# Sequential mutations in a minibinder against a Paenibacillus acyl carrier protein

The target was an acyl carrier protein from Paenibacillus, possibly one domain of a longer chain. Proteins of this family carry growing acyl chains during fatty acid and related syntheses.

Target sequence: MSNTLLAEITAYIVKLTGEEGLEPSDHLFESGLLTSLDVLDMISHLENTYGVELTDEDVDIQQFGTIAGLYELVNQKSGERQRNVGV

The site combined a greasy surface with an acidic rim. Phe29, Leu37, Val39, Leu40, Ile43, Val59, Ile61 and Phe64 supplied the apolar part; Glu30, Glu47, Glu53, Asp56 and Asp60 supplied negative charge, and Ser36 and Ser44 lay among them. All structures and binding outcomes described here were computed from models of the complex, not measured.

The starting binder was a 73-residue minibinder, which served as the first reference.

Starting binder sequence: SERIRRIVRLNVIFAEQHFELLKRELEGDPEELEEILVKLMDEIIEKLREIIPDEEAEAAREQLEEIIRRVLQ

This is the structural model for those sequences.
């Protein structure tokens, strides 16, 4: 579980919420730490920072609602982008 | 413009899920729920006006209003 991506996403969520000590499984929307108001920033941040493109199927509150879920989403979308193989 | 339209659409899709979550958490006070959802909608639209034209922001507002009506029923 120790990797740079998880640490980066955690730091972003700490910055966004102002809440330190978050665990990867903490429920961010049910706790009130995030609202739909924050989602514009979250989508933009993930796409800009990691070079991914989110679609309708990717915006699921259960997945967006935890640091662990965001980590999995970025890994999934980043794997899809590796289709362009250089020689 | 295509990326922005996509991001706006994704925001609306997510807002619906968040509004449904709030409905479940508040357990049936429809007047309080309405006040919360309308305030969230107003704030979302204000934020979108920073990146999209007024015409598109009003279209998004109409979508959110329809979602609120559905959630409240």

Its first helix made most of the contacts, with Leu10, Ile13 and Phe14 on apolar target residues and Arg6 and Arg9 paired with acidic ones. The second helix added contacts to target Leu37 and Leu40. Each mutant below was compared with the reference of the moment.

Mutant 1. Ile7→Asn + Ile51→Thr changed both binder helices. Ile7 had packed against target Ile43, and Ile51 against target Leu40. The mutant ranked lower, and the reference was kept. Asn7 formed an H-bond to Glu47 but lost the Ile43 packing, while Thr51 held no steady contact. Lost apolar contact on both helices is a plausible reason.

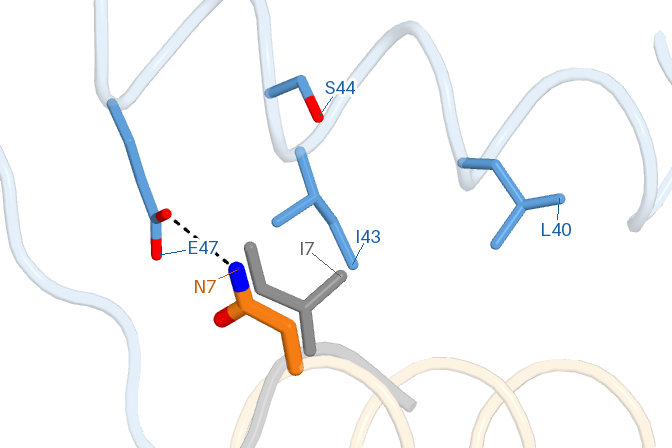
Close-up of Ile7→Asn with target residues Leu40, Ile43, Ser44 and Glu47 (old side chain gray, new one orange, target blue). Dashes in these pictures mark polar contacts in a single prediction; the text follows the consensus of the predictions, so the two can differ.

Mutant 2. Ile7→Asp + Leu21→His altered two positions on helix 1: Ile7, on target Ile43, and Leu21, which covered Phe29, Glu30 and Ile61. Predicted binding was far weaker, so the reference stood. Asp7 sat near Glu47, and His21 kept only Glu30. Binder Arg3 also lost its salt bridge with Glu47. Repulsion between Asp7 and Glu47 probably contributed.

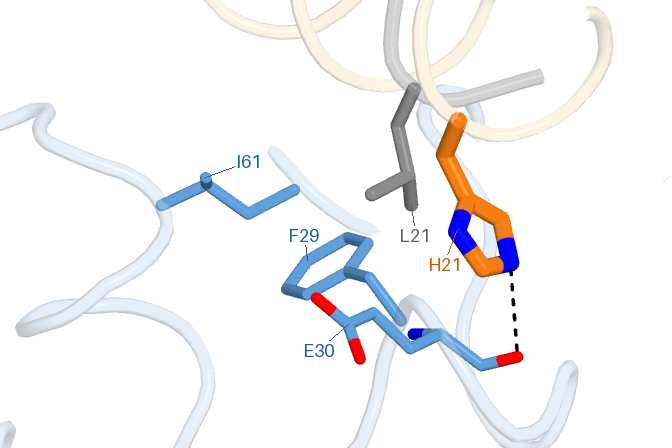
Close-up of Leu21→His with target residues Phe29, Glu30 and Ile61.

Mutant 3. Phe14→Ala was a single mutation in the middle of helix 1, where the ring had touched target Phe29, Val39, Val59, Ile61 and Phe64. Predicted affinity was essentially unchanged, and the reference was retained. Ala14 reached only Val39, though binder Asn11 gained an H-bond to the backbone of Ser36. The contacts do not explain how so large a loss of packing went unpunished.

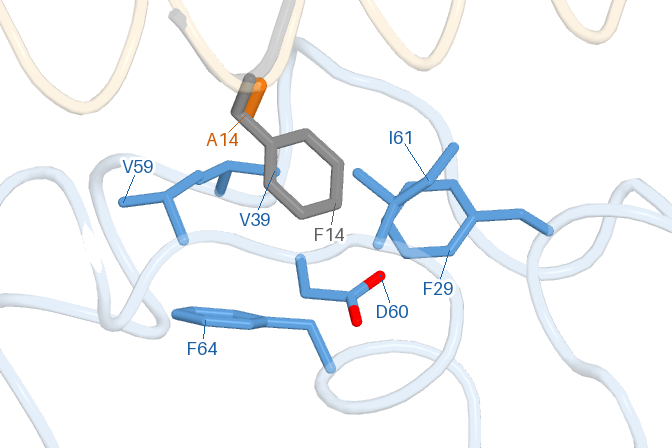
Close-up of Phe14→Ala with target residues Phe29, Val39, Val59, Asp60, Ile61 and Phe64.

Mutant 4. Arg9→Asn + Phe19→His paired a residue in a salt bridge with Asp56 and one that only grazed Ser36. The result ranked lower than the reference, which remained in place. Asn9 made little contact with Asp56, and His19 was as peripheral as Phe19 had been. Binder Lys47 and Ile51 also came off target Leu40. Loss of the positive charge facing Asp56 may account for part of the drop.

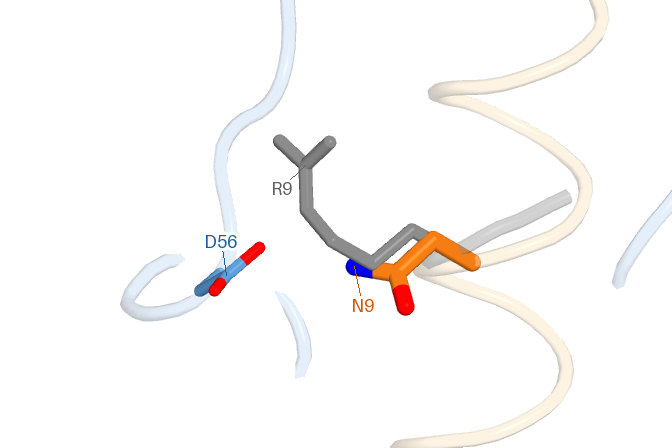
Close-up of Arg9→Asn with target residue Asp56.

Mutant 5. Phe14→Trp + Leu21→His + Ile44→Val touched both helices. Phe14 and Leu21 had the contacts already described, and Ile44 had packed on target Leu37. Predicted affinity was far lower, and none of the mutations was carried forward. Trp14 kept every contact of Phe14 and added Ser36, but His21 lost Phe29 and Ile61, and Val44 moved from Leu37 to Ser36. The reduced apolar contact at position 21 may have hurt, although the three effects cannot be separated.

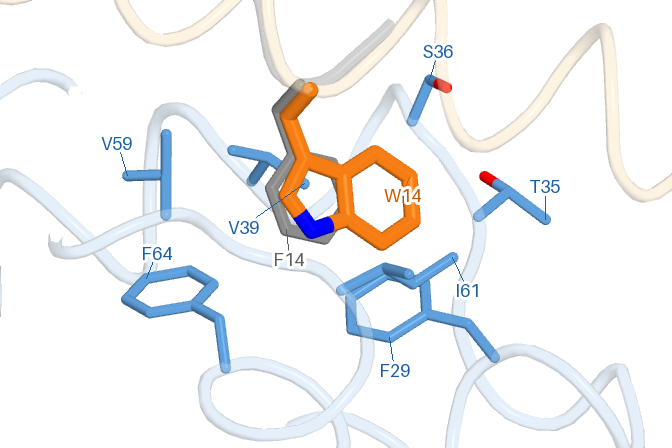
Close-up of Phe14→Trp with target residues Phe29, Thr35, Ser36, Val39, Val59, Ile61 and Phe64.

Mutant 6. Ile7→Arg replaced the side chain on target Ile43 with a long, positively charged one. It ranked higher and became the new reference. Arg7 still packed on Ile43, and added a salt bridge with Glu47 and H-bonds to Ser44 and Asn48. Binder Arg3 gave up its own contacts with Glu47 and Asn48. Charge pairing combined with retained packing is the likely benefit.

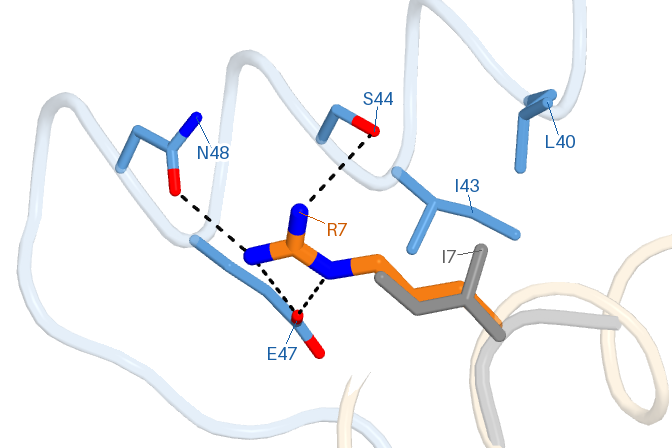
Close-up of Ile7→Arg with target residues Leu40, Ile43, Ser44, Glu47 and Asn48.

Mutant 7. His18→Gln + Glu43→Val was built on the Arg7 reference. His18 had packed on Phe29, Thr35, Ser36 and Ile61 and H-bonded to Ser36; Glu43, on helix 2, had packed on target Leu37. Predicted binding became far weaker, and the reference was unchanged. Gln18 kept the Ser36 H-bonds but lost Phe29, and binder Leu40 and Ile44 left target Leu37. Replacing an aromatic ring beside Phe29 may be part of the cause.

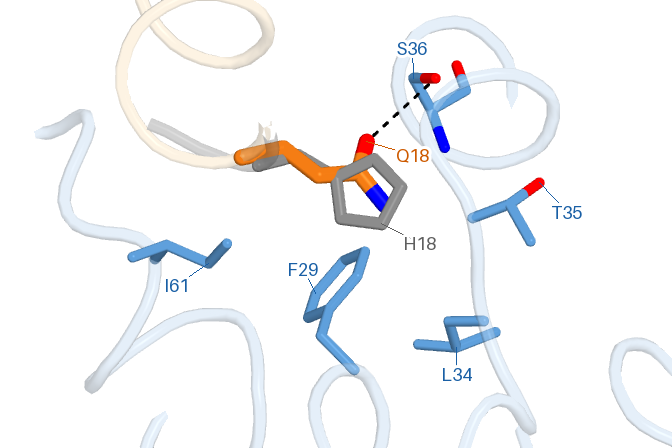
Close-up of His18→Gln with target residues Phe29, Leu34, Thr35, Ser36 and Ile61.

Mutant 8. Arg7→Leu + Leu10→Thr + Leu21→Ile changed three contact residues of helix 1. Arg7 had bridged to Glu47; Leu10 had packed on Ile43, Leu54, Thr55, Asp56 and Val59; Leu21 had covered Phe29 and Glu30. The mutant ranked far lower and was not adopted. Leu7 touched only Ile43, Thr10 only Asp56 and Val59, and Ile21 exchanged Phe29 for Ile61. The smaller, more polar Thr10 probably filled the apolar patch less well, but no single mutation can be blamed.

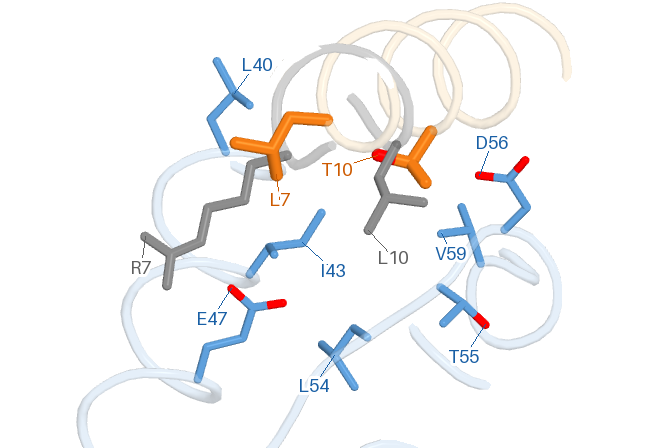
Close-up of Leu10→Thr and Arg7→Leu with target residues Leu40, Ile43, Glu47, Leu54, Thr55, Asp56 and Val59.

Mutant 9. Ile13→Val + Phe14→Leu + Phe19→Arg combined two buried positions with a peripheral one. Ile13 had packed on Asp56 and Val59, Phe14 on Val39, Ile43, Val59, Ile61 and Phe64, and Phe19 had only brushed Ser36. Predicted affinity fell by a large margin, and the reference held. The model could not place this binder reliably, so its new contacts cannot be read and the cause stays open.

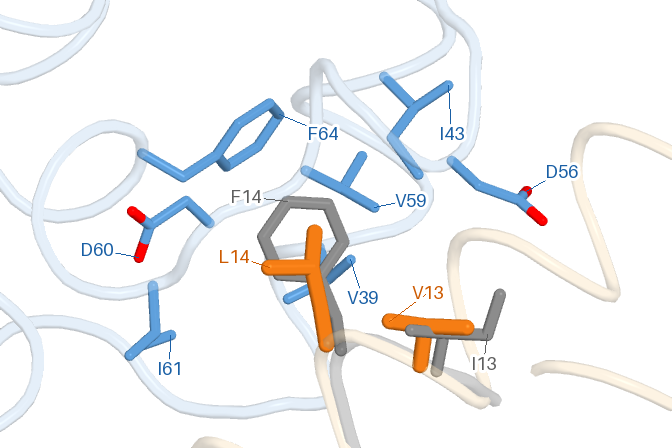
Close-up of Phe14→Leu and Ile13→Val with target residues Val39, Ile43, Asp56, Val59, Asp60, Ile61 and Phe64.

Mutant 10. Arg7→Gln + Ile44→Leu removed the charge that paired with Glu47 and reshaped a side chain lying on target Ser36 and Leu37. The ranking hardly moved, and the reference was kept. Gln7 still packed on Ile43 and Ser44 and H-bonded to Glu47, while Leu44 stayed on Leu37. Binder Arg3 regained a salt bridge with Glu47, which may have compensated for the lost charge at position 7.

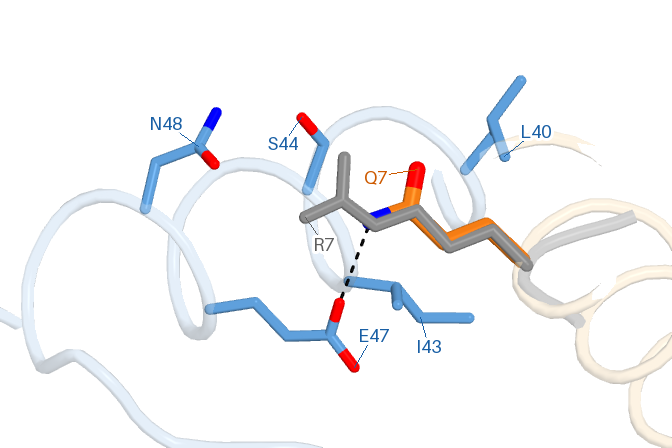
Close-up of Arg7→Gln with target residues Leu40, Ile43, Ser44, Glu47 and Asn48.

Mutant 11. Leu10→Ala + Leu21→Tyr affected two apolar contacts, Leu10 on the Ile43, Leu54 and Val59 patch and Leu21 on Phe29 and Glu30. Predicted binding was far weaker, leaving the reference as it was. No dependable placement emerged, so individual contacts say nothing here. Ala10 is much smaller than Leu10, and lost apolar surface is a reasonable suspicion only.

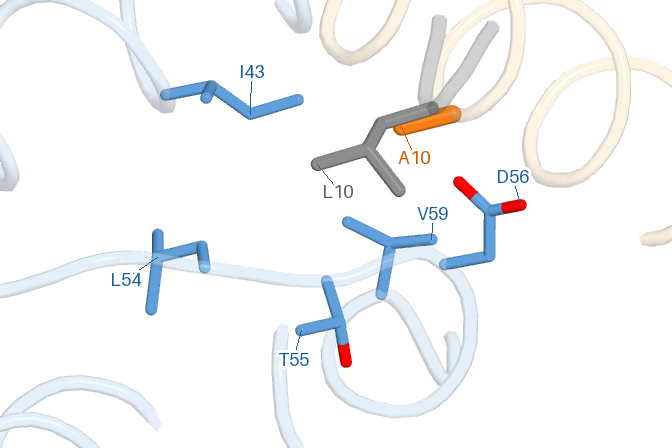
Close-up of Leu10→Ala with target residues Ile43, Leu54, Thr55, Asp56 and Val59.

Mutant 12. Ile44→Val + Lys47→Glu + Ile51→Phe all fell on helix 2. Ile44 had packed on target Ser36 and Leu37, Lys47 had H-bonded to the backbone of Leu37, and Ile51 had only skimmed Leu40. The mutant ranked level with the reference and was not carried forward. Val44 kept both contacts, Glu47 of the binder lost its H-bond, and Phe51 packed on Leu40. That gain and loss may have cancelled out.

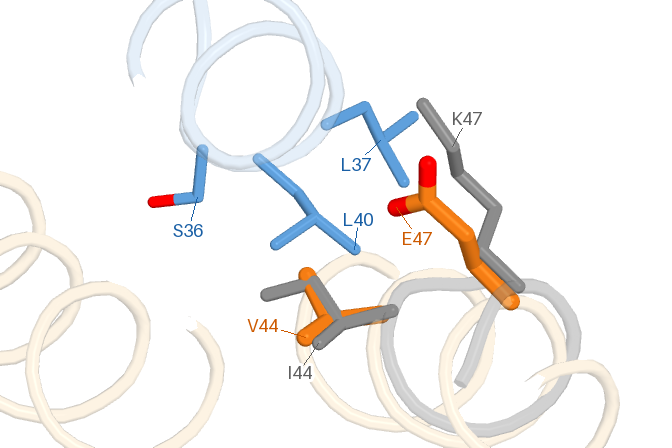
Close-up of Ile44→Val and Lys47→Glu with target residues Ser36, Leu37 and Leu40.

Mutant 13. Arg6→Gln + Arg9→Tyr + Gln17→Leu replaced three polar residues of helix 1. Arg6 had bridged to Glu47 and packed on Glu53, Arg9 had bridged to Asp56, and Gln17 had H-bonded to the backbone of Val59 and Ile61. Predicted affinity was far lower; the reference stayed. Gln6 had only faint contact, Tyr9 packed on Asp56 without a salt bridge, and Leu17 kept Ile61 alone. Loss of two positive charges against an acidic rim is the likeliest common factor.

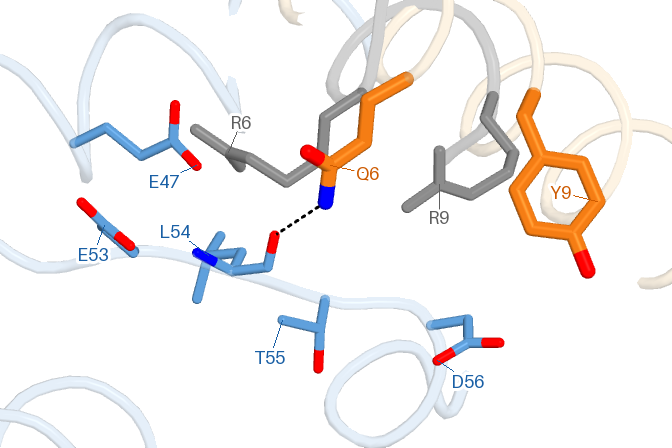
Close-up of Arg6→Gln and Arg9→Tyr with target residues Glu47, Glu53, Leu54, Thr55 and Asp56.

Mutant 14. Arg6→Trp + Arg9→Lys + Phe14→Leu changed the same two arginines, with their bridges to Glu47 and Asp56, together with the central Phe14. It ranked far below the reference and was dropped. The binder shifted on the target: Trp6 packed on Ile43, Leu54, Thr55, Asp56 and Val59, Lys9 found no steady partner, and Leu14 touched Phe29, Ser36, Val39 and Ile61. Lost charge pairing may have contributed, but the shift obscures each mutation's share.

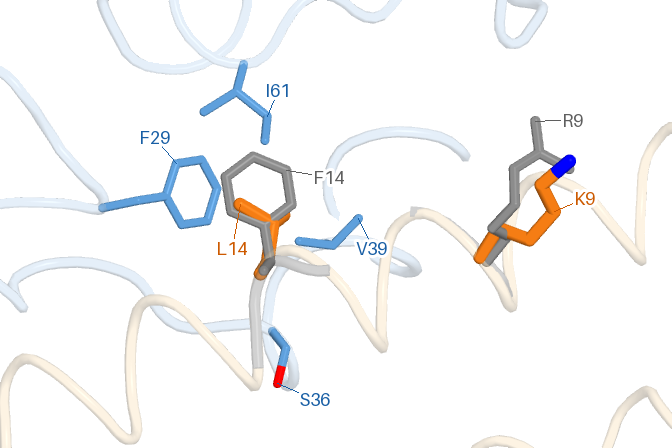
Close-up of Phe14→Leu and Arg9→Lys, with the old binder laid onto the new pose, and target residues Phe29, Ser36, Val39 and Ile61.

Mutant 15. Phe14→Trp was tested alone, with the Phe ring on Val39, Ile43, Val59, Ile61 and Phe64 of the target. Predicted binding was again far weaker, and the reference did not change. Trp14 touched Phe29, Ser36, Val39, Val59, Ile61 and Phe64, yet binder His18, Leu40 and Ile44 lost packing on Ser36 or Leu37. The larger ring may have fitted only at its neighbors' expense.

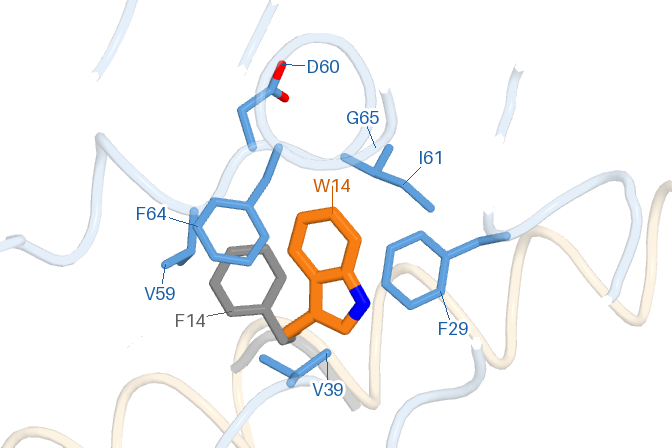
Close-up of Phe14→Trp with target residues Phe29, Val39, Val59, Asp60, Ile61, Phe64 and Gly65.

Mutant 16. His18→Phe + Lys39→Arg joined a contact residue, His18 on Phe29, Thr35, Ser36 and Ile61, with one that had no steady contact. The pair ranked higher and became the new reference. Phe18 packed on Phe29, Thr35 and Ser36 but gave up the Ser36 H-bonds; Arg39 remained without a steady contact. A fully apolar aromatic ring probably suits the surface around Phe29, though the two mutations were not separated.

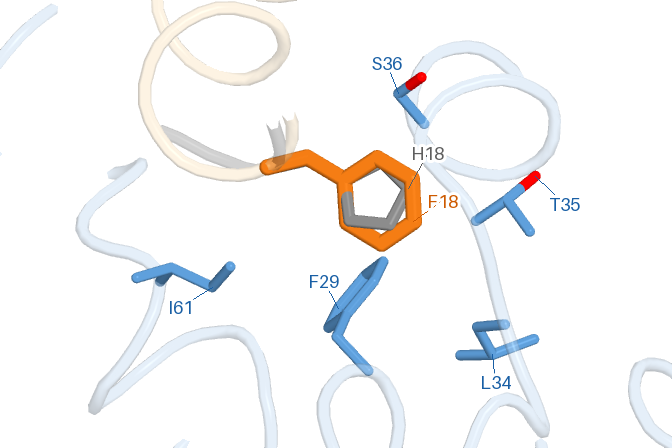
Close-up of His18→Phe with target residues Phe29, Leu34, Thr35, Ser36 and Ile61.

Mutant 17. Arg7→Asn shortened the side chain that held Glu47, Ser44 and Asn48, with no other mutation. Predicted affinity was lower, so Arg7 stayed in the reference. Asn7 packed on Ile43 and H-bonded to Glu47, but lost the salt bridge and the contacts with Ser44 and Asn48. Its shorter reach and missing charge are the likely reasons.

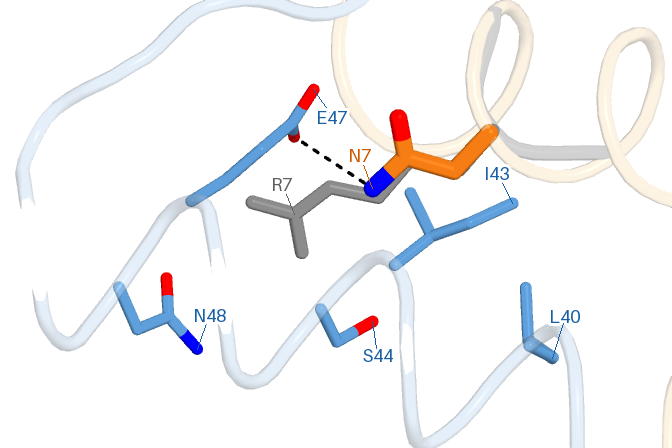
Close-up of Arg7→Asn with target residues Leu40, Ile43, Ser44, Glu47 and Asn48.

Mutant 18. Leu21→Tyr + Glu25→Tyr lay near the end of helix 1. Leu21 had packed on Phe29 and Glu30, and Glu25 had only glanced off Glu30. The double mutant ranked lower and the reference was kept. Tyr21 H-bonded to the backbone of Glu30 and packed on that residue but lost Phe29, while Tyr25 added nothing firm. The lost apolar contact with Phe29 may have outweighed the new H-bond.

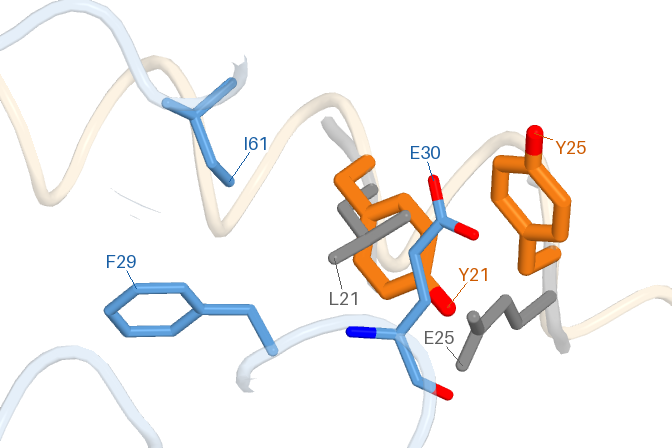
Close-up of Leu21→Tyr and Glu25→Tyr with target residues Phe29, Glu30 and Ile61.

Mutant 19. Asn11→Thr + Glu25→Gln + Ile44→Leu combined two residues in weak contact, Asn11 near Ser36, Val39, Leu40 and Ile43 and Glu25 near Glu30, with Ile44 on target Leu37. Predicted binding was stronger, and all three mutations entered the reference. Gln25 H-bonded to the backbone of Glu30, whereas Thr11 and Leu44 kept much the same contacts as before. Removing a negative charge beside Glu30 may have helped, but the credit cannot be divided.

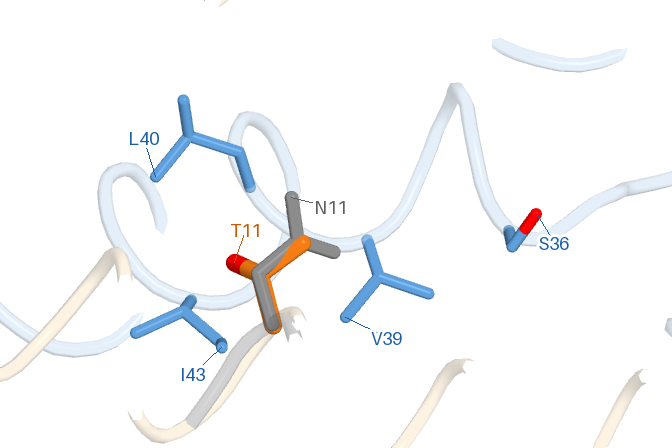
Close-up of Asn11→Thr with target residues Ser36, Val39, Leu40 and Ile43.

The last reference was the best design overall, and it ranked far higher than the starting binder. It carried Ile7→Arg, Asn11→Thr, His18→Phe, Glu25→Gln, Lys39→Arg and Ile44→Leu.

Final binder sequence: SERIRRRVRLTVIFAEQFFELLKRQLEGDPEELEEILVRLMDELIEKLREIIPDEEAEAAREQLEEIIRRVLQ

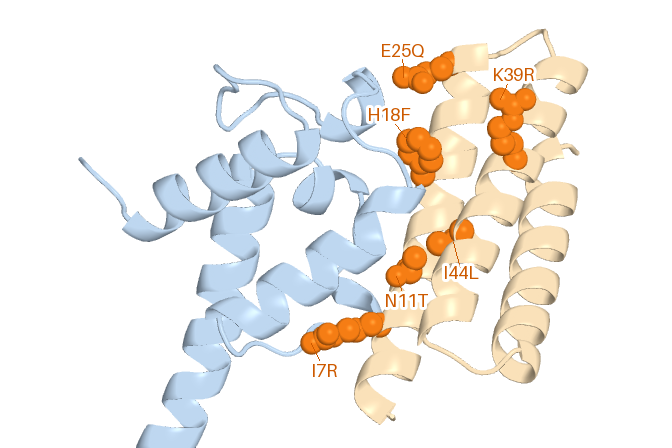
The whole final complex, with the target pale blue, the binder pale orange and the side chains that differ from the start shown as orange spheres.

What the target wants from a binder

The predictions favor a first helix that places apolar side chains on the greasy surface and positive charge against the acidic rim. Position 7 has the clearest evidence: long Arg, packing on Ile43 and pairing with Glu47, ranked above Ile and Asn in single mutants. Gln came out level when paired with another mutation, while Asp accompanied a large loss. Arg6 and Arg9 face Glu47, Glu53 and Asp56, and every mutant that replaced either ranked lower, always alongside other mutations.

Leu10 and Leu21 are best left as Leu. All their replacements came in lower-ranked combinations, and wherever the new contacts could be read, position 21 had lost Phe29. Position 18 appears to favor an aromatic, apolar side chain. Position 14 tolerated Ala but not the larger Trp, so bulk there needs caution. On helix 2, position 44 needs an apolar side chain on target Leu37, and Leu or Val can serve. Near Glu30, neutral Gln25 is a reasonable choice, though its own effect was not isolated. Above all, the predictions advise against negative charge near Glu47 and against trading apolar contact for polarity beside Phe29.